The target is a carboxypeptidase regulatory-like domain-containing protein from Acinetobacter johnsonii.

Target sequence: MTDYAGFPELKKHFKIGYVRFVVNSTYHGSGAIDGDITKEMVNYANAKICVFDRINRALIWEFSPNTDGRYSVRNINPNREYFILAFDNAREYNAVIEDMVKPYDLLQ

Starting antibody Fv, with heavy (HC) and light (LC) chains each numbered sequentially: VH: QVQLVQSGAEVKKPGSSVKVSCKASGGTFDDYAFIWVRQAPGQGLEWMGRILPDYDHTNYAQKFQGRVTITADKSTTTAYMELSSLRSEDTAVYYCARHDISYGYYAAEDWGQGTLVTVSS VL: DIQMTQSPSTLSASVGDRVTITCRASQSIGYYLAWYQQKPGKAPKLLIYKAYRLESGVPSRFSGSGSGTEFTLTISSLQPDDFATYYCQQVYKKPHTFGQGTKLEIK

Predicted starting complex, target first:
């Protein structure tokens, strides 16, 4: 089990068990990274998405998209850059990377 | 299938206030942005403002700043829009709409039926 | 505020026609654009989010394209149910402004 259980927002994820990302204010903020996963041009949810700090390449958050393949990584620091890896859980397609991701500012 | 139900039509005098309610069902209330949009007779859609209840955060269009107040009540799953100092130009249908922000891209997937507010002397 | 300019204001077309409606933003909004359909006396209905992605339940004859400042909504073969007013909306910066609308009328 990973120690980075949640990042979407602190208020929504005050659960039993320590969430490592909650104490790391470096990545906390009003930003959101929006995305959607498709496979053969159809929405696809059987994937794992990983968010990394672009500079030090630290894994920040790992999650699955919503059932229609969309996702939003919320409460992330919008003043930093990230890269995203998406993995096919069925292992039929190679992982996809999106580099130099700058978050949308949800509050502005 | 209607997931947002608004309060009924109102007739108001100039200078008064109106408060329109928007009762939400389905989903988790705190996952949504609630948006208020109005449409004067024969005219287009005009964005008034938005609340993110989970963030306790509102944004208003400059045109309405100082006259509009948008609030939300999680215990009743109801959003509200209050517009004060009404003028005849405020005669419009007022819509509430919502977007589940866990999906991103922020387009409003659900709309209330609209509330006609008529301002006349 | 970001201004959204739709064209044309009114479009007359026949069932079976291919129609295109355009929307221009006064500054780049990336893909943060939605399209709505509205029939008289009814609330708007979401058709397209992210400029090109169909909302669930929307017929495949609808499509969206564009990014940045130029966007189009296309109906590939117009059906009787498609006569309505169409609005674009940017959702990039508050206020989330709408275009002025395009009324699609039967010829």
């Amino acid at each position: 089990m990973t120690d980075y259980a949640g990042f979407p927002e602190l208020k929504k994820h005050f659960k039993i068990g320590y969430v490592r990302f909650v104490v790391n204010s470096t990545y906390h903020g009003s930003g959101a990274i929006d995305g959607d996963i498709t496979k053969e041009m159809v929405n696809y949810a059987n994937a794992k998405i990983c968010v990394f700090d672009r500079i030090n390449r630290a894994l920040i958050w790992e999650f699955s998209p919503n059932t229609d393949g969309r996702y939003s990584v919320r409460n992330i620091n919008p003043n930093r850059e990230y890269f995203i890896l998406a993995f096919d859980n069925a292992r039929e397609y190679n992982a996809v990377i999106e580099d130099m991701v700058k978050p949308y500012d949800l509050l502005q | 299938q209607v997931q947002l139900v608004q309060s009924g039509a109102e007739v108001k005098k100039p200078g008064s206030s109106v408060k329109v309610s928007c009762k939400a069902s389905g989903g988790t209330f705190d996952d949504y942005a609630f948006i208020w949009v109005r449409q004067a007779p024969g005219q287009g859609l005009e964005w008034m403002g938005r609340i993110l209840p989970d963030y306790d955060h509102t944004n208003y269009a400059q045109k309405f700043q100082g006259r509009v107040t948008i609030t939300a009540d999680k215990s009743t799953t109801t959003a509200y829009m209050e517009l004060s100092s009404l003028r005849s130009e405020d005669t419009a249908v007022y819509y509430c709409a919502r977007h589940d922000i866990s999906y991103g891209y922020y387009a409003a997937e659900d709309w209330g039926q609209g509330t006609l507010v008529t301002v006349s002397s | 505020d970001i201004q959204m300019t739709q064209s044309p204001s009114t479009l007359s077309a026949s069932v079976g026609d291919r129609v295109t409606i355009t929307c221009r933003a006064s500054q780049s909004i990336g893909y943060y654009l939605a399209w709505y359909q509205q029939k008289p006396g009814k609330a708007p209905k979401l058709l397209i989010y992210k400029a090109y992605r169909l909302e669930s339940g929307v017929p495949s004859r609808f499509s969206g394209s564009g990014s940045g400042t130029e966007f189009t909504l296309t109906i590939s073969s117009l059906q009787p149910d498609d006569f309505a007013t169409y609005y674009c909306q940017q959702v990039y910066k508050k206020p989330h402004t709408f275009g002025q609308g395009t009324k699609l009328e039967i010829k």

Every structure and every effect on binding described here comes from computation, not from an experiment.

Q: What happens when the starting design, our initial template, takes HC Arg50 to Pro, HC Tyr106 to Thr, LC Arg53 to Phe and LC Tyr92 to Leu?

A: The modelled interface deteriorates sharply, and the antibody can no longer be placed reliably. In the template, HC Arg50 hydrogen-bonds to the backbone of target Leu106, HC Tyr106 lies against target Asp34, Tyr104 and Leu106, and LC Arg53 forms a salt bridge with target Asp36. LC Tyr92 only grazes the target. Losing charge and aromatic surface together probably removes too much support.

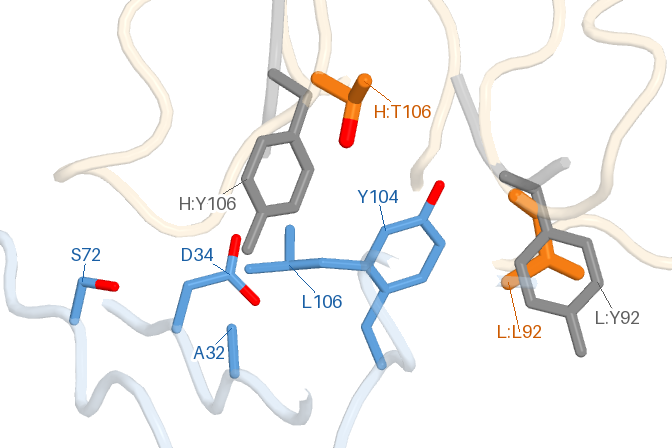
HC Tyr106 to Thr and LC Tyr92 to Leu near target Asp34, Tyr104 and Leu106, with old side chains gray, new ones orange and target residues blue. In every panel, a dashed line is a polar contact in that particular model; the description keeps to bonds found in a majority of the models.

Q: How about HC Arg50 to Asp, with LC Lys50 to Gln, LC Tyr92 to Phe and LC His96 to Lys?

A: This variant is expected to be a weaker binder. The short HC Asp50 loses arginine's bond to the target backbone, and neutral LC Gln50 gives up a salt bridge with target Asp36. LC Phe92 remains peripheral. The antibody shifts and finds new contacts, including one from LC Lys96 to the backbone of target Gln108, but these apparently fail to compensate.

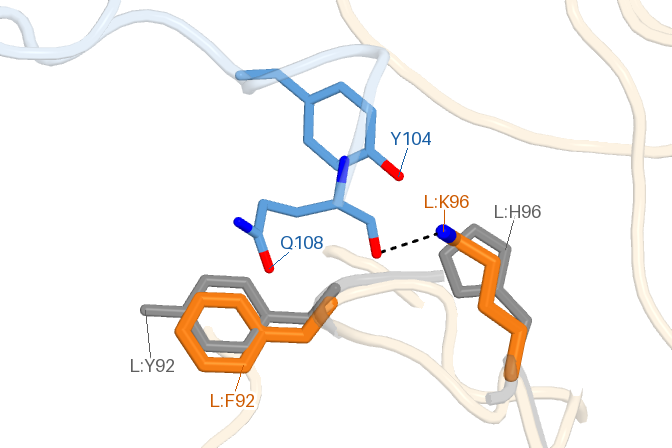
LC His96 to Lys and LC Tyr92 to Phe near target Tyr104 and Gln108, with the old binder laid onto the new pose.

Q: What comes of pairing HC Asp54 to Pro, in CDR-H2, with the framework edit LC Tyr49 to Ile?

A: The pair is predicted to impair binding severely, leaving no trustworthy pose. HC Asp54 had rested against target Lys12 and used its backbone to hydrogen-bond to target Lys11, while LC Tyr49 lay against target Arg70. Proline may distort the loop, and isoleucine lacks the flat ring that suits an arginine neighbour.

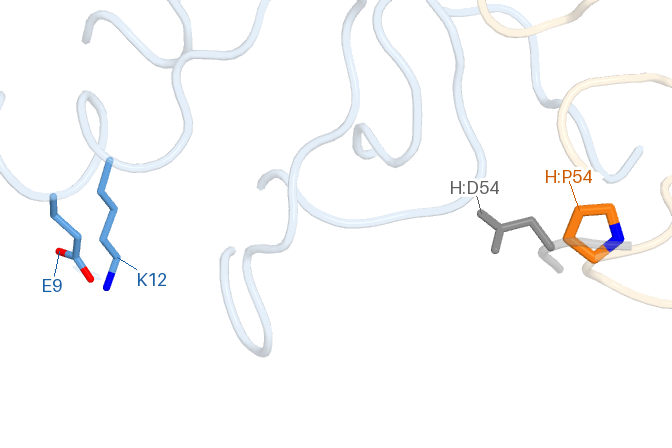
HC Asp54 to Pro beside target Glu9 and Lys12.

Q: And if the edits are HC Arg50 to Gln, HC Asp54 to Tyr, LC Tyr32 to Phe and LC His96 to Asn?

A: A much weaker binder is expected. HC Gln50 and LC Asn96 make no lasting target contact, and HC Tyr54 trades the contacts with target Lys11 and Lys12 for a brush with Asn75. LC Phe32 still sits against target Tyr104 but, lacking a hydroxyl, drops the hydrogen bond to target Asp34. These polar losses plausibly add up.

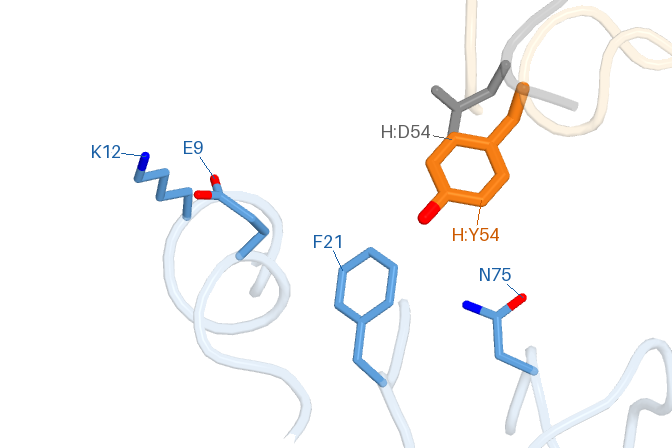
HC Asp54 to Tyr among target Glu9, Lys12, Phe21 and Asn75.

Q: How does LC Tyr32 to Phe, in CDR-L1, fare alongside LC Tyr49 to Asn?

A: The modelled interface deteriorates greatly. The edits remove the hydroxyl that reached target Asp34 and the ring that met target Arg70. Either could matter, but the new complex is too uncertain to show which.

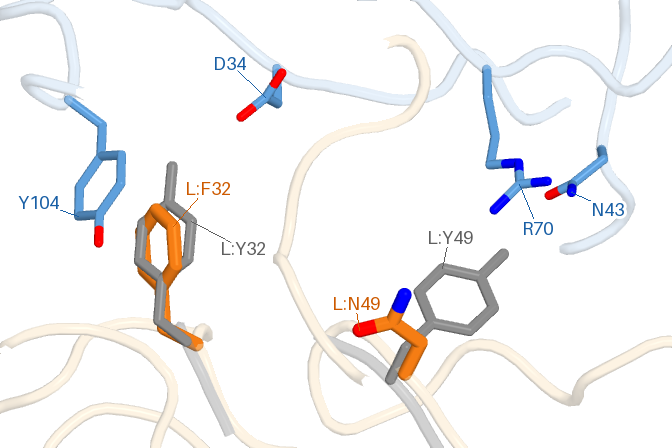
LC Tyr32 to Phe and LC Tyr49 to Asn with target Asp34, Asn43, Arg70 and Tyr104.

Q: What do HC Arg50 to His and HC His57 to Phe, both in CDR-H2, do?

A: They are predicted to impair binding heavily, and no dependable arrangement emerges. The original side chains hydrogen-bond to the backbone of the target's C-terminal tail, at Leu106 and Leu107 respectively. Histidine has less reach than arginine, and phenylalanine has no polar group, so the hold on the tail probably loosens.

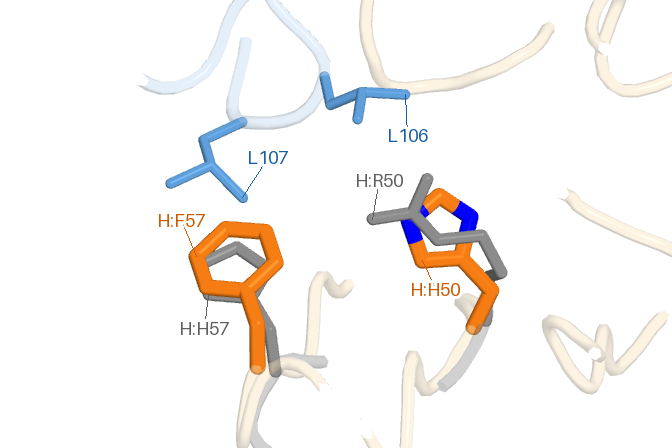
HC His57 to Phe and HC Arg50 to His beside target Leu106 and Leu107.

Q: In CDR-H3, what follows from HC Ser102 to Asn plus HC Tyr106 to Ile?

A: The result is expected to be a far weaker binder, with no settled position on the target. HC Ser102 bonds to target Asn66 and Ser72 through its backbone, which asparagine could in principle preserve. HC Tyr106 uses its side chain both to pack and to hydrogen-bond to target Asp34. That makes isoleucine the likelier culprit, though this round does not separate the edits.

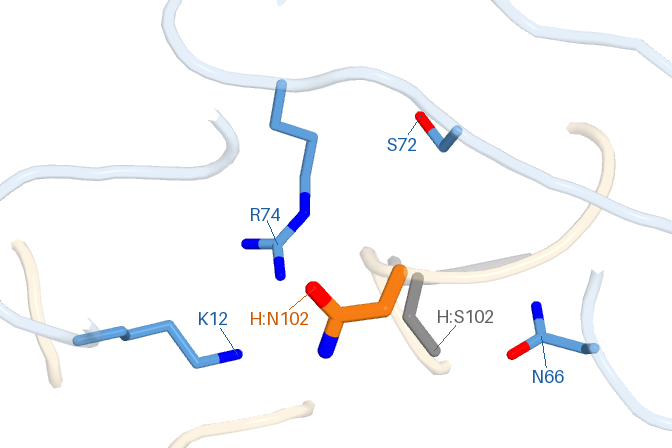
HC Ser102 to Asn near target Asn66, Ser72 and Arg74, laid onto the template's pose.

Q: What about HC Tyr106 to Asp together with LC Val91 to Asn, in CDR-L3?

A: The modelled interface deteriorates badly, and its new contacts cannot be read with confidence. Aspartate would put a negative charge near target Asp34 while removing the ring that covered target Tyr104 and Leu106, a plausible double penalty. LC Val91 had bonded to target Tyr104 through its backbone, so that edit is harder to judge.

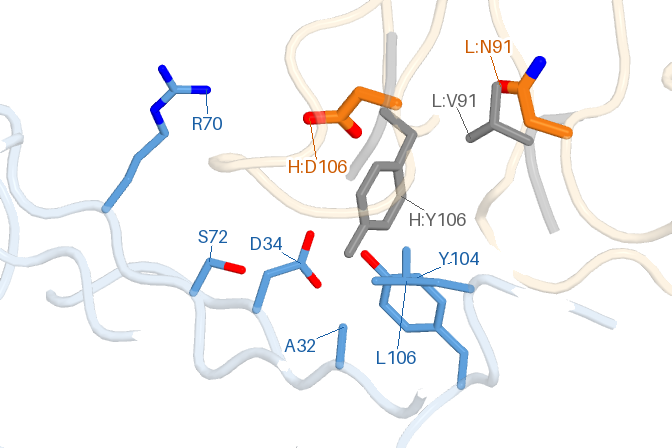
HC Tyr106 to Asp and LC Val91 to Asn near target Asp34, Tyr104 and Leu106.

Q: Where do HC Asp54 to Glu, HC Ser102 to Asn, LC Tyr92 to Asp and LC Lys94 to Pro lead?

A: Together they are predicted to improve binding. The longer HC Glu54 forms a salt bridge with target Arg74 in place of the contacts with Lys11 and Lys12. HC Asn102 keeps serine's backbone bonds and adds a hydrogen bond to the same arginine.

At the target's tail, the backbone of LC Asp92 now bonds to Gln108. LC Pro94 still rests on that residue, although lysine's bond to target Leu106 is gone. Elsewhere, HC Asn59 switches from the backbone of target Leu107 to that of Gln108, and LC Arg53 loses a hydrogen bond to target Asn43. Fuller engagement of target Arg74 and Gln108 may explain the gain, but no single edit can claim it. All four enter the template.

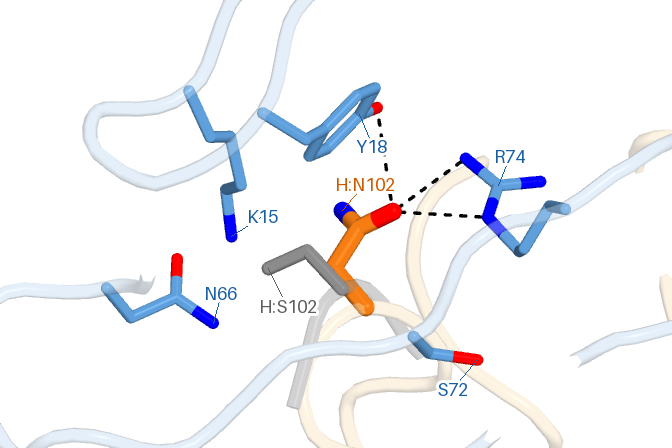
HC Ser102 to Asn with target Tyr18, Asn66, Ser72 and Arg74.

Q: On this template, what is the effect of reverting HC Asn102 to Ser while changing HC Gly104 to Ile?

A: The modelled interface deteriorates. HC Ile104 fits against target Ala32, Asp34 and Tyr104, where glycine made little contact. However, HC Ser102 lacks the bonds to target Asn66 and Arg74, and HC Tyr103 leaves target Asn66 and Asp68 while gaining a bond to Tyr18. The added bulk may rearrange CDR-H3, so that new contacts come at the expense of existing ones.

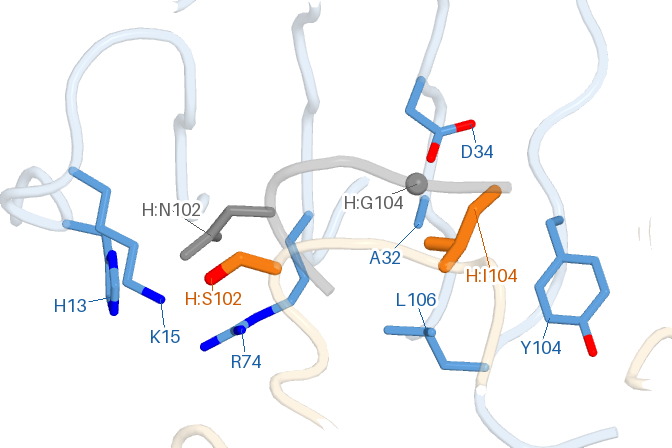
HC Asn102 to Ser and HC Gly104 to Ile near target Ala32, Asp34, Arg74 and Tyr104.

Q: How does the template respond to HC Glu54 to Ser, HC Tyr55 to Asn, HC Tyr105 to Asp and LC Tyr32 to Leu?

A: It is expected to become a much weaker binder, and its placement turns unreliable. Serine cannot keep the salt bridge to target Arg74, which HC Tyr55 also bonded along with Asn75. HC Tyr105 had hugged target Asp34 and Gly35, and LC Tyr32 had bonded to Asp34. Smaller side chains probably leave gaps, and HC Asp105 may be repelled by this acidic stretch.

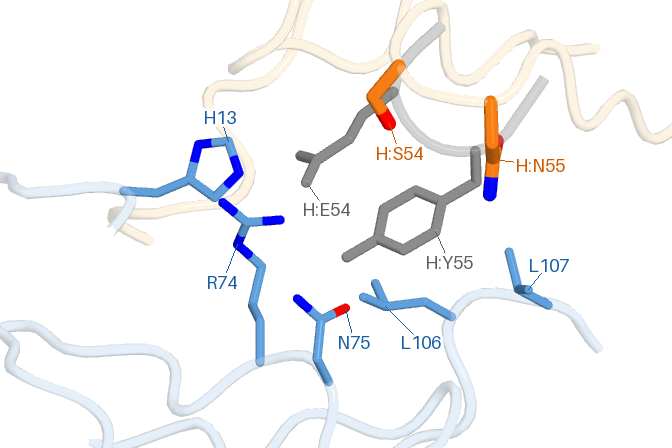
HC Tyr55 to Asn and HC Glu54 to Ser near target Arg74, Asn75 and Leu107, laid onto the template's pose.

Q: What if HC Asn102 to Leu is combined with LC Tyr49 to Val?

A: This is predicted to impair binding greatly. Leucine is close to asparagine in size but has no amide: HC Leu102 retains the backbone bond to target Ser72 and loses those to Asn66 and Arg74. LC Val49 no longer reaches target Arg70, and HC Tyr103 slips off target Asn66 and Asp68. Aliphatic side chains seem a poor match for this polar surface.

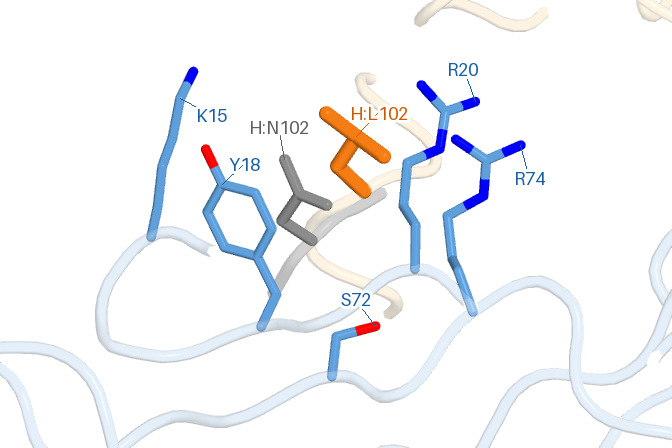
HC Asn102 to Leu among target Tyr18, Arg20, Ser72 and Arg74.

Q: What results from HC Tyr55 to Asp, HC Asn102 to Gly, HC Tyr103 to His and LC Tyr49 to Lys?

A: The modelled interface deteriorates steeply, with no credible pose to inspect. HC Tyr55 had supplied packing against target Asn75, Leu106 and Leu107, while HC Tyr103 and LC Tyr49 both met target Arg70. Lysine could repel that arginine, and glycine removes the amide that reached target Arg74 while possibly loosening the loop.

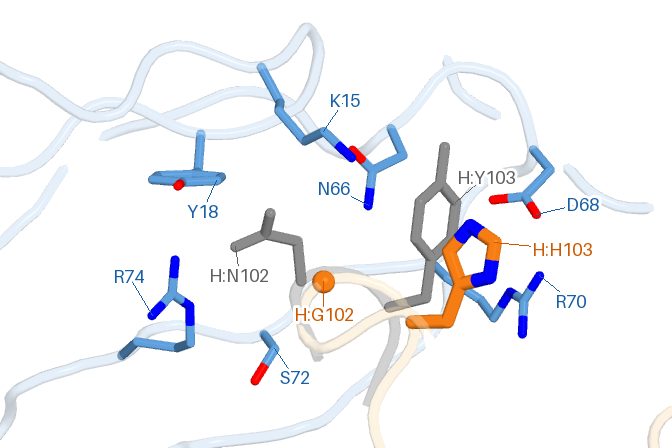
HC Asn102 to Gly and HC Tyr103 to His near target Asn66, Asp68, Arg70 and Arg74, laid onto the template's pose.

Q: How do HC Tyr55 to Gly, HC Tyr106 to Asn, LC Tyr49 to Asp and LC Arg53 to Asn play out?

A: A far weaker binder is expected, and its orientation is uncertain. LC Asp49 might in principle pair with target Arg70, but the round strips away rings that met the target's Arg70, Tyr104 and tail leucines. It also removes a positive partner for target Asp36. Any new charge pairing is probably outweighed.

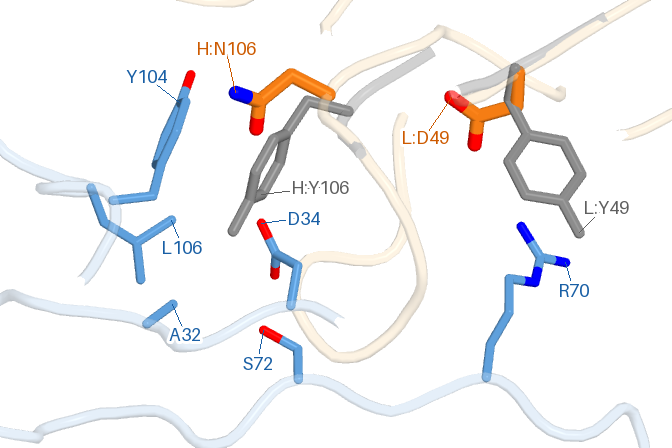
HC Tyr106 to Asn and LC Tyr49 to Asp near target Asp34, Arg70 and Tyr104, laid onto the template's pose.

Q: What happens with HC Ile101 to Leu, in CDR-H3, and LC His96 to Phe, in CDR-L3?

A: The modelled interface improves, and both edits join the template. HC Leu101 lies against target Arg74 as isoleucine did, and LC Phe96, like histidine, only skims target Tyr104, so the direct contacts do not explain the gain. HC Asp31 does acquire a salt bridge with target Arg74, perhaps through a small adjustment around the differently branched leucine.

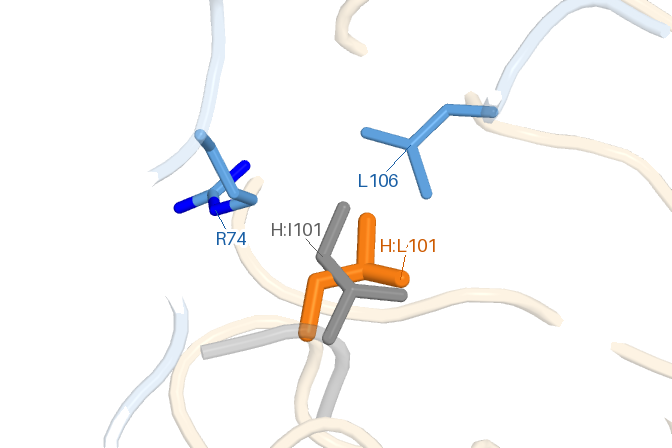
HC Ile101 to Leu beside target Arg74 and Leu106.

Q: What about HC Arg50 to Tyr, HC Gly104 to Pro, HC Tyr106 to Arg and LC Arg53 to Ser?

A: These edits are predicted to impair binding severely, and no convincing complex forms in the model. They replace the arginines that bonded to target Leu106, Asp36 and Asn43. HC Arg106 could complement target Asp34 in charge but is unlikely to reproduce tyrosine's packing, and proline may restrict a loop shape that glycine allows.

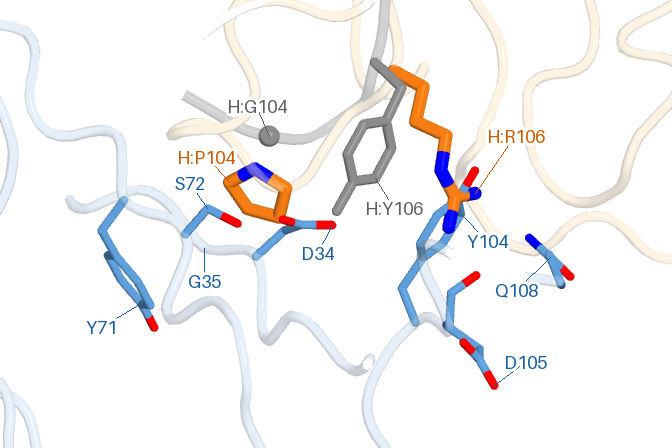
HC Tyr106 to Arg and HC Gly104 to Pro near target Asp34, Ser72 and Tyr104, laid onto the template's pose.

Q: And HC Arg50 to Asp, HC Gly104 to Gln, HC Tyr105 to Phe and LC Phe96 to Tyr?

A: This variant is expected to be a much weaker binder, with a pose too doubtful to interpret. HC Asp50 probably loses the bond to target Leu106, and HC Gln104 may crowd the space beside target Asp34 and Ser72. HC Phe105 lacks the hydroxyl that bonded to the backbone of target Asp34 and Gly35. What LC Tyr96 does at the fringe is unclear, and the template stays unchanged.

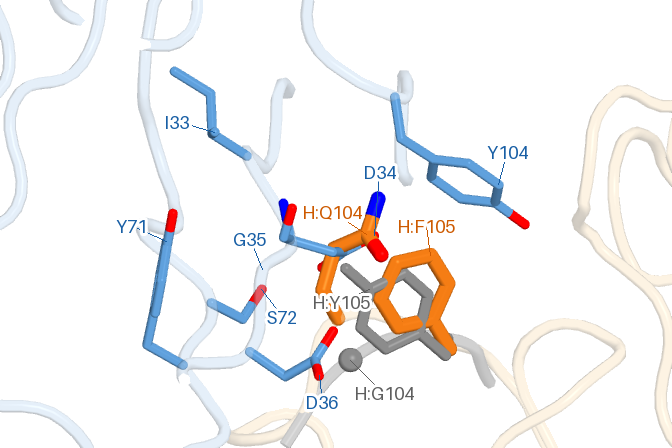
HC Gly104 to Gln and HC Tyr105 to Phe near target Asp34, Gly35 and Ser72, laid onto the template's pose.

The best design overall carries HC Asp54 to Glu, HC Ile101 to Leu, HC Ser102 to Asn, LC Tyr92 to Asp, LC Lys94 to Pro and LC His96 to Phe. It is expected to be a stronger binder than the start, and its interface is predicted with moderate confidence.

Final sequence: VH: QVQLVQSGAEVKKPGSSVKVSCKASGGTFDDYAFIWVRQAPGQGLEWMGRILPEYDHTNYAQKFQGRVTITADKSTTTAYMELSSLRSEDTAVYYCARHDLNYGYYAAEDWGQGTLVTVSS VL: DIQMTQSPSTLSASVGDRVTITCRASQSIGYYLAWYQQKPGKAPKLLIYKAYRLESGVPSRFSGSGSGTEFTLTISSLQPDDFATYYCQQVDKPPFTFGQGTKLEIK

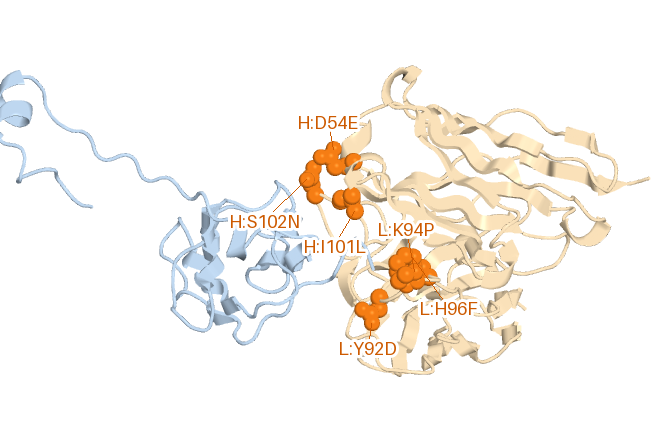
The whole final complex, with the target pale blue, the binder pale orange and side chains that differ from the start as orange spheres.

So what does this target want? The predictions favor tyrosines that pack and often hydrogen-bond as well: HC Tyr105, HC Tyr106 and LC Tyr32 around target Asp34, HC Tyr103 and LC Tyr49 against target Arg70, and HC Tyr55 between target Asn75 and the tail. They also favor complementary charge, with LC Lys50 and LC Arg53 facing target Asp36. Target Arg74 appears to suit a mix of a nearby acid, an amide at HC 102 and an aliphatic side chain at HC 101. In the final model that acid is HC Asp31, rather than HC Glu54.

Along the target's tail, from Leu106 to Gln108, the favored designs bond to the backbone through HC Arg50, HC His57 and HC Asn59. HC Leu52 and LC Pro94 provide packing, and the backbone of LC Asp92 reaches target Gln108.

The predictions disfavor combinations that remove the contacting tyrosines' rings or hydroxyls, replace HC Arg50, neutralize the partners of target Asp36 or enlarge HC Gly104. Because every round changes several residues, these patterns are better supported than a verdict on any single edit.